The target is an S1 RNA-binding domain-containing protein from Cyanophyceae, or possibly one domain of it. Its site is made mostly of β-strands and adjoining loops, with exposed aliphatic, aromatic and acidic side chains.

Target sequence: MNSNLSSLSPGDIVIGKVVSLEPGGALIDIGAPTAIFLPIWEMSINEIDSPEEVLQLNETREFLVVVNDYDIEGNLMVSLSLRQLEKKLAWERVCQMQAENVTVYARVIEAKRYSVLVEIEGLYGTIYNYYLCSRELNGQLIGEELFIKILKVDEHLNRLLLSYSGALALDEQIKH

Starting binder, a 64-residue minibinder: RRRRIFQFNFYANDPDTGKDRPVQFLFKYDDDDDDEAEKNLKLFLKFLSSLSAEVAFFIILFLR

Predicted structure:
């Protein structure tokens, strides 16, 4: 299991075993004297109805350490999350997609006055009007997938800016 | 932005051994998400009440 729990820090990844599944969460054993309750709202980026959608009893897997502290008796206090781990990994994937300059599909979630909100890798991103290249900005886009490229990734600001791929090709032709 | 962390310590039965196991939970309360935080706290307290009415009673009185 884990060999040195005394050196854990927020942001670390630990191996834990699912020792119980309950309607409101799961009990995770990371090798500490006390099991850690993982609540259902920390199990997935998406809302789920039960822990069994994501976890199995006796499963061993990685968890993100969110809080690490000690009580006045010196006992380890830890908070874990799968949702925040999934988010961290999703940001890493979109960063890699931007660095590799790949074009991917993103689904339109909401049409706003000067932009559209899309979903990619479980994250929300924005495509401003300039980057939609004459496509309609009404509700008819909702639910459609757009072929996009990633312009800016900023996890700290929770900001993901995208462009419709056709807009980039047209823009390159215009600049001279 | 104000964040508070509440510690809950309780016992829950381990299905593999049949014995009670000590369990901890750190609940993070964030003022920016009061409605979400209250929903999540309600879910956790409902879980605690399924373990023991006495435990749920103490927790509700303490956190109110």
């Amino acid at each position: 299991m884990n060999s040195n729990l005394s050196s854990l820090s927020p942001g670390d990844i630990v191996i834990g075993k699912v020792v119980s599944l309950e309607p409101g969460g799961a009990l995770i054993d990371i090798g500490a004297p006390t099991a850690i309750f993982l609540p259902i709202w920390e199990m997935s980026i998406n809302e789920i109805d039960s822990p069994e959608e994501v976890l199995q009893l006796n499963e061993t897997r990685e968890f993100l350490v969110v809080v690490n502290d000690y009580d006045i008796e010196g006992n380890l206090m830890v908070s874990l999350s799968l949702r925040q781990l999934e988010k961290k990994l999703a940001w890493e994937r979109v960063c890699q997609m931007q660095a590799e300059n790949v074009t991917v599909y993103a689904r339109v979630i909401e049409a706003k006055r000067y932009s559209v909100l899309v979903e990619i890798e479980g994250l929300y991103g924005t495509i401003y009007n300039y980057y939609l290249c004459s496509r309609e900005l009404n509700g008819q886009l909702i639910g459609e997938e757009l072929f996009i490229k990633i312009l800016k990734v900023d996890e700290h600001l929770n900001r993901l800016l995208l462009s419709y791929s056709g807009a980039l090709a047209l823009d390159e032709q215009i600049k001279h | 932005r104000r964040r508070r962390i509440f510690q809950f310590n309780f016992y829950a039965n381990d299905p593999d051994t049949g014995k009670d196991r000590p369990v901890q939970f750190l609940f993070k309360y964030d003022d920016d998400d009061d409605d979400e935080a209250e929903k999540n706290l309600k879910l956790f307290l409902k879980f605690l009440s399924s373990l023991s009415a006495e435990v749920a009673f103490f927790i509700i009185l303490f956190l109110r």

All structures and changes in binding described here are a model's predictions, not experimental observations. The binder's second strand pairs with the target through backbone hydrogen bonds from Pro22 and Gln24 to target Ala35 and Phe37, while its first strand and helix add side-chain contacts. Each trial mutates the parent sequence, meaning the best design so far, and is compared with it.

Trial 1 puts tyrosine in place of Arg21, in the second strand, and methionine in place of Leu43, in the helix. The arginine rests on target Val19 and Ala35 and forms a salt bridge with Asp29, while the leucine touches target Trp41. The pair is predicted to be tolerated, with no gain, so the parent stays. Tyr21 lies against target Leu27 and Ala35, and Met43 still meets Trp41. New packing may offset the lost salt bridge, though the two mutations cannot be judged separately.

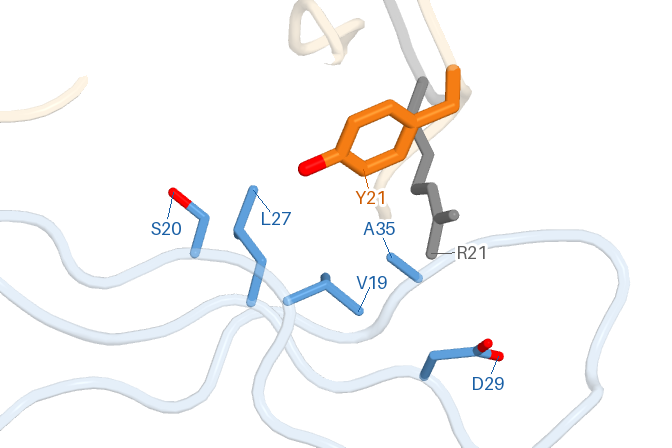
Tyrosine in place of binder Arg21 near target Val19, Leu27, Asp29 and Ala35, with the old side chain gray, the new one orange and target residues blue. Throughout, dashed lines are the polar contacts of just the one model drawn; some don't hold up in repeat predictions, and the text doesn't count them.

Trial 2 tries tyrosine in place of Val23, a second-strand residue set against target Leu27, Ala35 and Phe37. The mutation is predicted to be severely damaging. The model cannot place the binder reliably, perhaps because a large ring does not fit so close to the paired backbones.

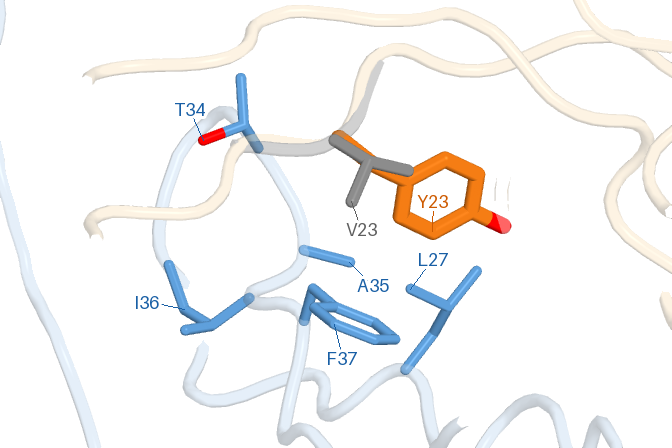
Tyrosine in place of binder Val23, with target Leu27, Ala35 and Phe37.

Trial 3 combines leucine in place of Ala12, which only grazes target Leu27 from the first strand, with arginine in place of Phe62, a third-strand residue without lasting target contact. Together they are predicted to strengthen binding, and both enter the parent sequence. Leu12 reaches target Glu22 and Leu27, while Arg62 makes no consistent contact. Binder Gln7 gains a hydrogen bond to target Asp69, although Arg21 loses its salt bridge and Val23 its contact with Ala35. Fuller coverage of Leu27 is a plausible benefit, but neither mutation is tested alone.

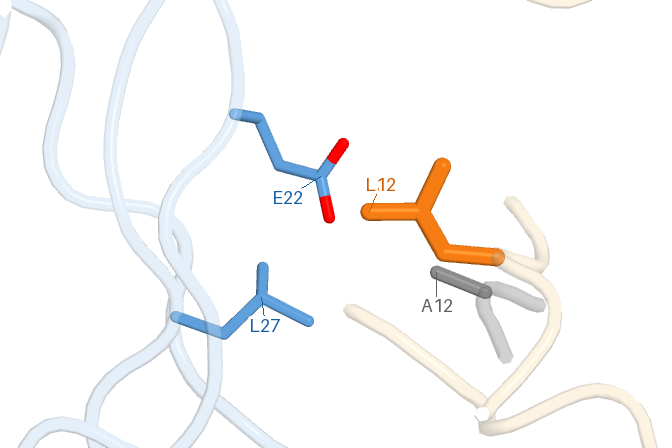
Leucine in place of binder Ala12, with target Glu22 and Leu27.

Trial 4 places methionine in place of Val23, which now touches target Leu27 and Phe37. By the model, this variant is far less likely to bind. No dependable complex emerges. Since both a flexible chain and a ring do badly here, the position probably needs valine's compact, strand-favoring shape.

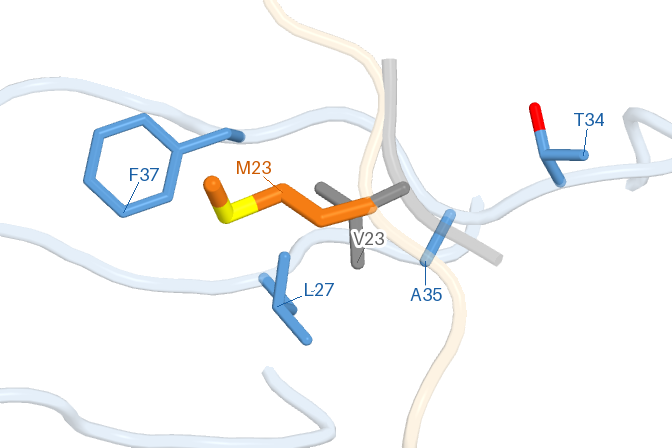
Methionine in place of binder Val23, with target Leu27 and Phe37.

Trial 5 introduces phenylalanine in place of Arg21, whose side chain lies over target Val19 and Ala35. It is predicted to weaken binding sharply, and the binder's placement becomes uncertain. Ring size alone is an unlikely explanation, since tyrosine is accommodated in trial 1. A polar tip may matter, but that trial has a different parent and a second mutation.

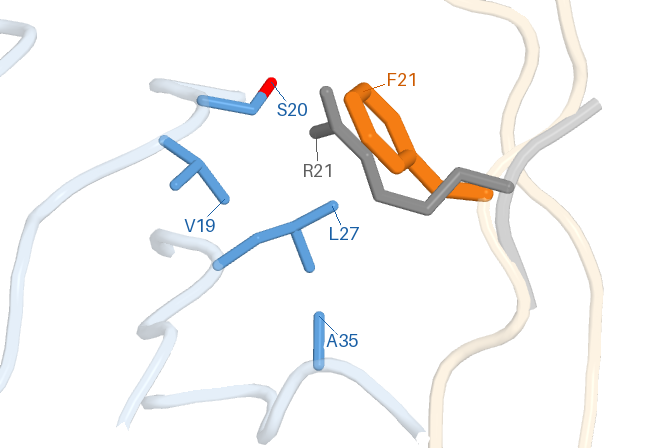
Phenylalanine in place of binder Arg21, with target Val19, Leu27 and Ala35.

Trial 6 has isoleucine in place of Leu43, a helix contact with target Trp41. This is predicted to be tolerated, making little difference, and the parent is kept. Ile43 also leans on the tryptophan, suggesting that either branched hydrocarbon can cover the ring.

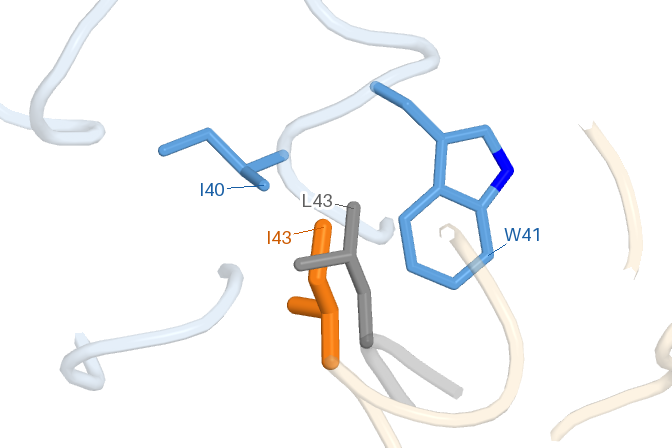
Isoleucine in place of binder Leu43, with target Ile40 and Trp41.

Trial 7 uses leucine in place of Phe25, which spans target Phe37, Pro39 and Trp41 from the second strand. The change is predicted to be highly damaging, leaving no trustworthy binding arrangement. Leucine is hydrophobic too, but probably lacks the reach and flat face needed to bridge these rings.

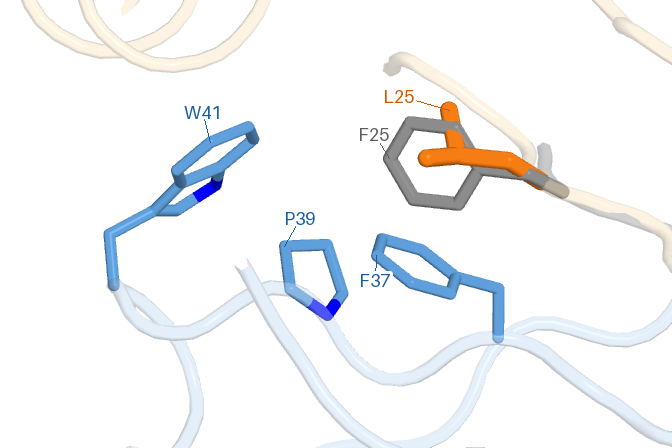
Leucine in place of binder Phe25, with target Phe37, Pro39 and Trp41.

Trial 8 sets asparagine in place of Phe27, farther along the same strand and against target Trp41. The variant is much less likely to bind, by the model, which finds no convincing position for it. A small polar amide is presumably a poor partner for the broad tryptophan ring.

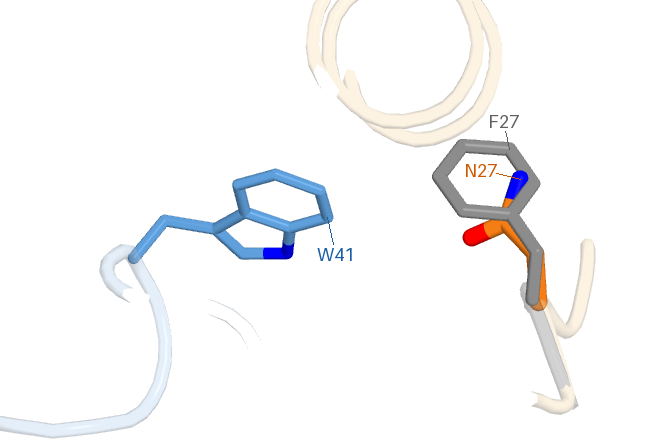
Asparagine in place of binder Phe27, with target Trp41.

Trial 9 probes the same contact with target Trp41, using leucine in place of Phe27. This is predicted to weaken binding, though less drastically than asparagine. The complex persists, but Leu27 of the binder only brushes Trp41, and Gln7 loses its hydrogen bond to target Asp69. Hydrophobic character seems to help here, and a full aromatic ring to help more.

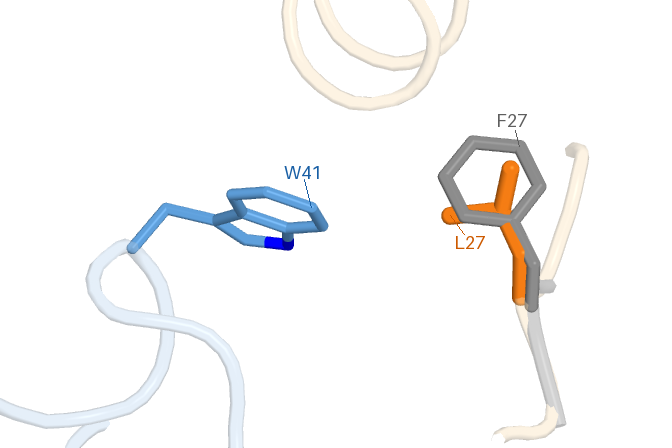
Leucine in place of binder Phe27, with target Trp41.

Trial 10 pairs aspartate in place of Leu26 with leucine in place of Asn40. Leu26 sits in the second strand against target Val67, Asp69, Met77 and Val78, and Asn40 touches Trp41 from the helix. The combination is predicted to be very damaging, and the model settles on no clear complex. A negative charge on a mostly nonpolar patch, beside Asp69, is a likely cause, but Leu40 may share the responsibility.

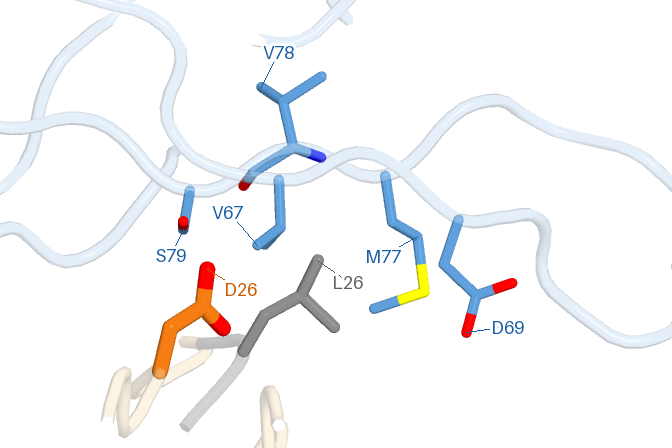
Aspartate in place of binder Leu26, with the variant laid onto the earlier design's pose beside target Val67, Asp69, Met77 and Val78.

Trial 11 puts valine in place of Arg21, the residue covering target Val19 and Ala35. By the model, the binder becomes less likely to bind. Val21 makes only glancing contact with target Leu27 and Ala35, and the hydrogen bond from binder Gln7 to Asp69 disappears. Valine may be too short, although the phenylalanine result suggests that size is not enough.

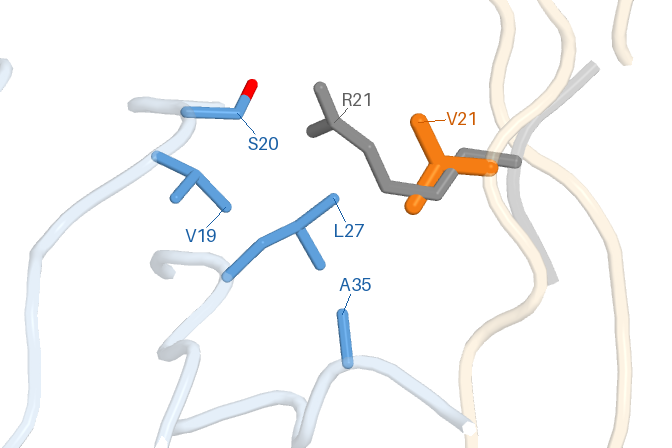
Valine in place of binder Arg21, with target Val19, Leu27 and Ala35.

Trial 12 combines valine in place of Arg21 with serine in place of Asn40, altering contacts with target Val19 and Ala35 and with Trp41, respectively. The pair is predicted to weaken binding greatly, and no reliable placement remains. Valine alone is less harmful, so serine appears to add to the loss, perhaps by offering Trp41 too little surface.

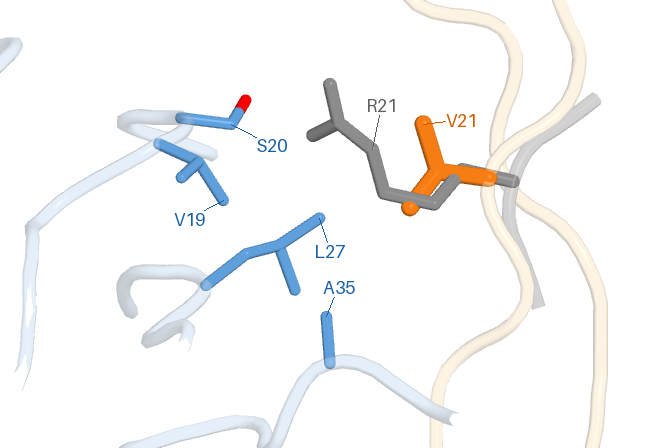
Valine in place of binder Arg21 in the double mutant, with target Val19, Leu27 and Ala35.

Trial 13 tries lysine in place of Asn40, on the helix next to target Trp41. The mutation is predicted to be advantageous and joins the parent sequence. Lys40 keeps the tryptophan contact, despite coming near the like charge of target Arg83. Binder Pro22 picks up contact with target Thr34, and Phe58 with Ile72. Lysine's long chain may cover the ring better while leaving its charged end in water.

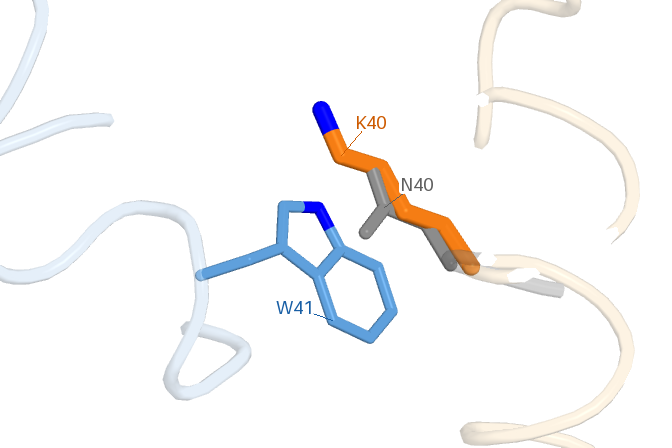
Lysine in place of binder Asn40, with target Trp41.

Trial 14 tests methionine in place of Leu43, another partner of target Trp41, this time alone. It is predicted to be damaging. Met43 still touches the ring, but binder Gln7 loses its hydrogen bonds to target Asp69 and the Tyr70 backbone, and Gln24 leaves Met77. The local contact does not explain these losses, and the neutral result of trial 1 suggests that methionine's effect depends on the surrounding sequence.

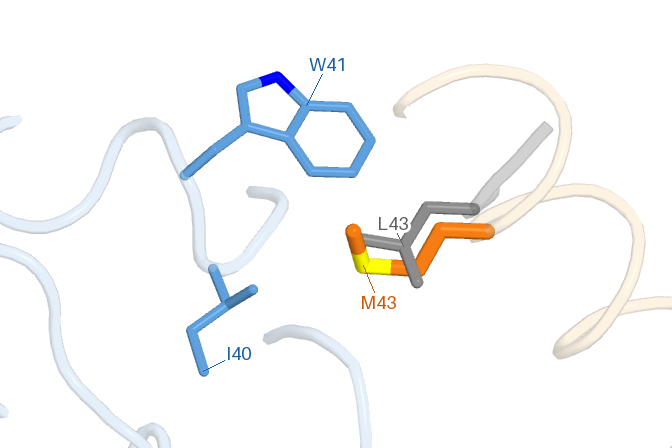
Methionine in place of binder Leu43, with target Ile40 and Trp41.

Trial 15 introduces phenylalanine in place of Ile59, in the third strand, and glutamine in place of Arg64, at the chain's end. Neither original residue stays in contact with the target. The variant is less likely to bind, by the model. The new residues make no stable contact either, but neighboring Phe58 comes away from target Ile72. The effect may be indirect and cannot be assigned to either mutation.

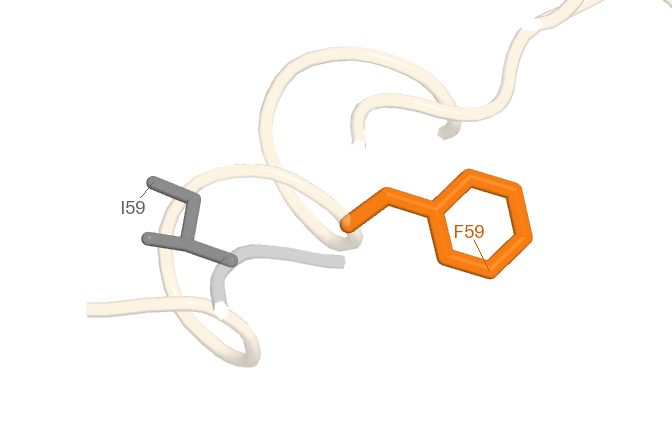
Phenylalanine in place of binder Ile59, with the old binder laid onto the new pose and no target residue close enough to draw.

Trial 16 puts lysine in place of Leu51, a helix residue with no persistent target contact. It is predicted to strengthen binding and is carried forward. Lys51 forms a salt bridge with target Glu22, from which binder Leu12 withdraws. Binder Lys28 gains contact with target Val67, and Lys40 is no longer close to Arg83. Giving the glutamate an oppositely charged partner probably accounts for the gain.

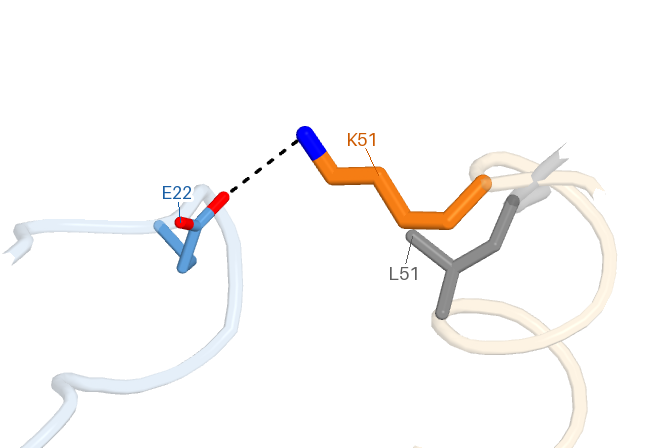
Lysine in place of binder Leu51, with target Glu22.

The best design comes from trial 16 and carries Leu12, Lys40, Lys51 and Arg62. It is far more likely to bind than the starting design, by the model, and its interface is predicted with confidence. In this complex Arg62 also forms a salt bridge with target Asp69.

Final sequence: RRRRIFQFNFYLNDPDTGKDRPVQFLFKYDDDDDDEAEKKLKLFLKFLSSKSAEVAFFIILRLR

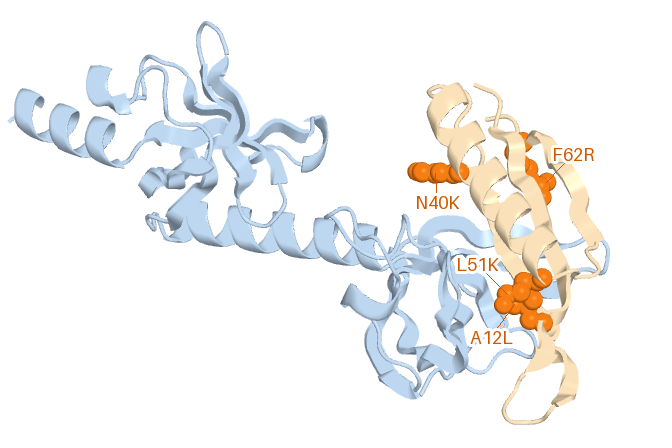
The whole final complex, with the target pale blue, the binder pale orange and side chains that differ from the start shown as orange spheres.

For this target, the predictions favor a binder strand that pairs with the backbone of target Ala35 and Phe37 and presents closely fitted side chains. These are a compact valine at binder position 23, phenylalanines at 25 and 27 against the target's Phe37 and Trp41 patch, and probably a nonpolar residue at 26 over Val67 and Met77. Position 21 does well with arginine, and possibly tyrosine. On the helix, the predictions favor lysine at 40 and leucine or isoleucine at 43 beside Trp41, with lysine at 51 to meet Glu22. Leu12 and Arg62 are supported as a pair, and the hydrogen bond from Gln7 to target Asp69 accompanies the better designs. The predictions argue against enlarging position 23, removing the rings at 25 or 27, and placing valine or phenylalanine at 21. With less certainty, they also disfavor an acid at 26, serine at 40 and methionine at 43.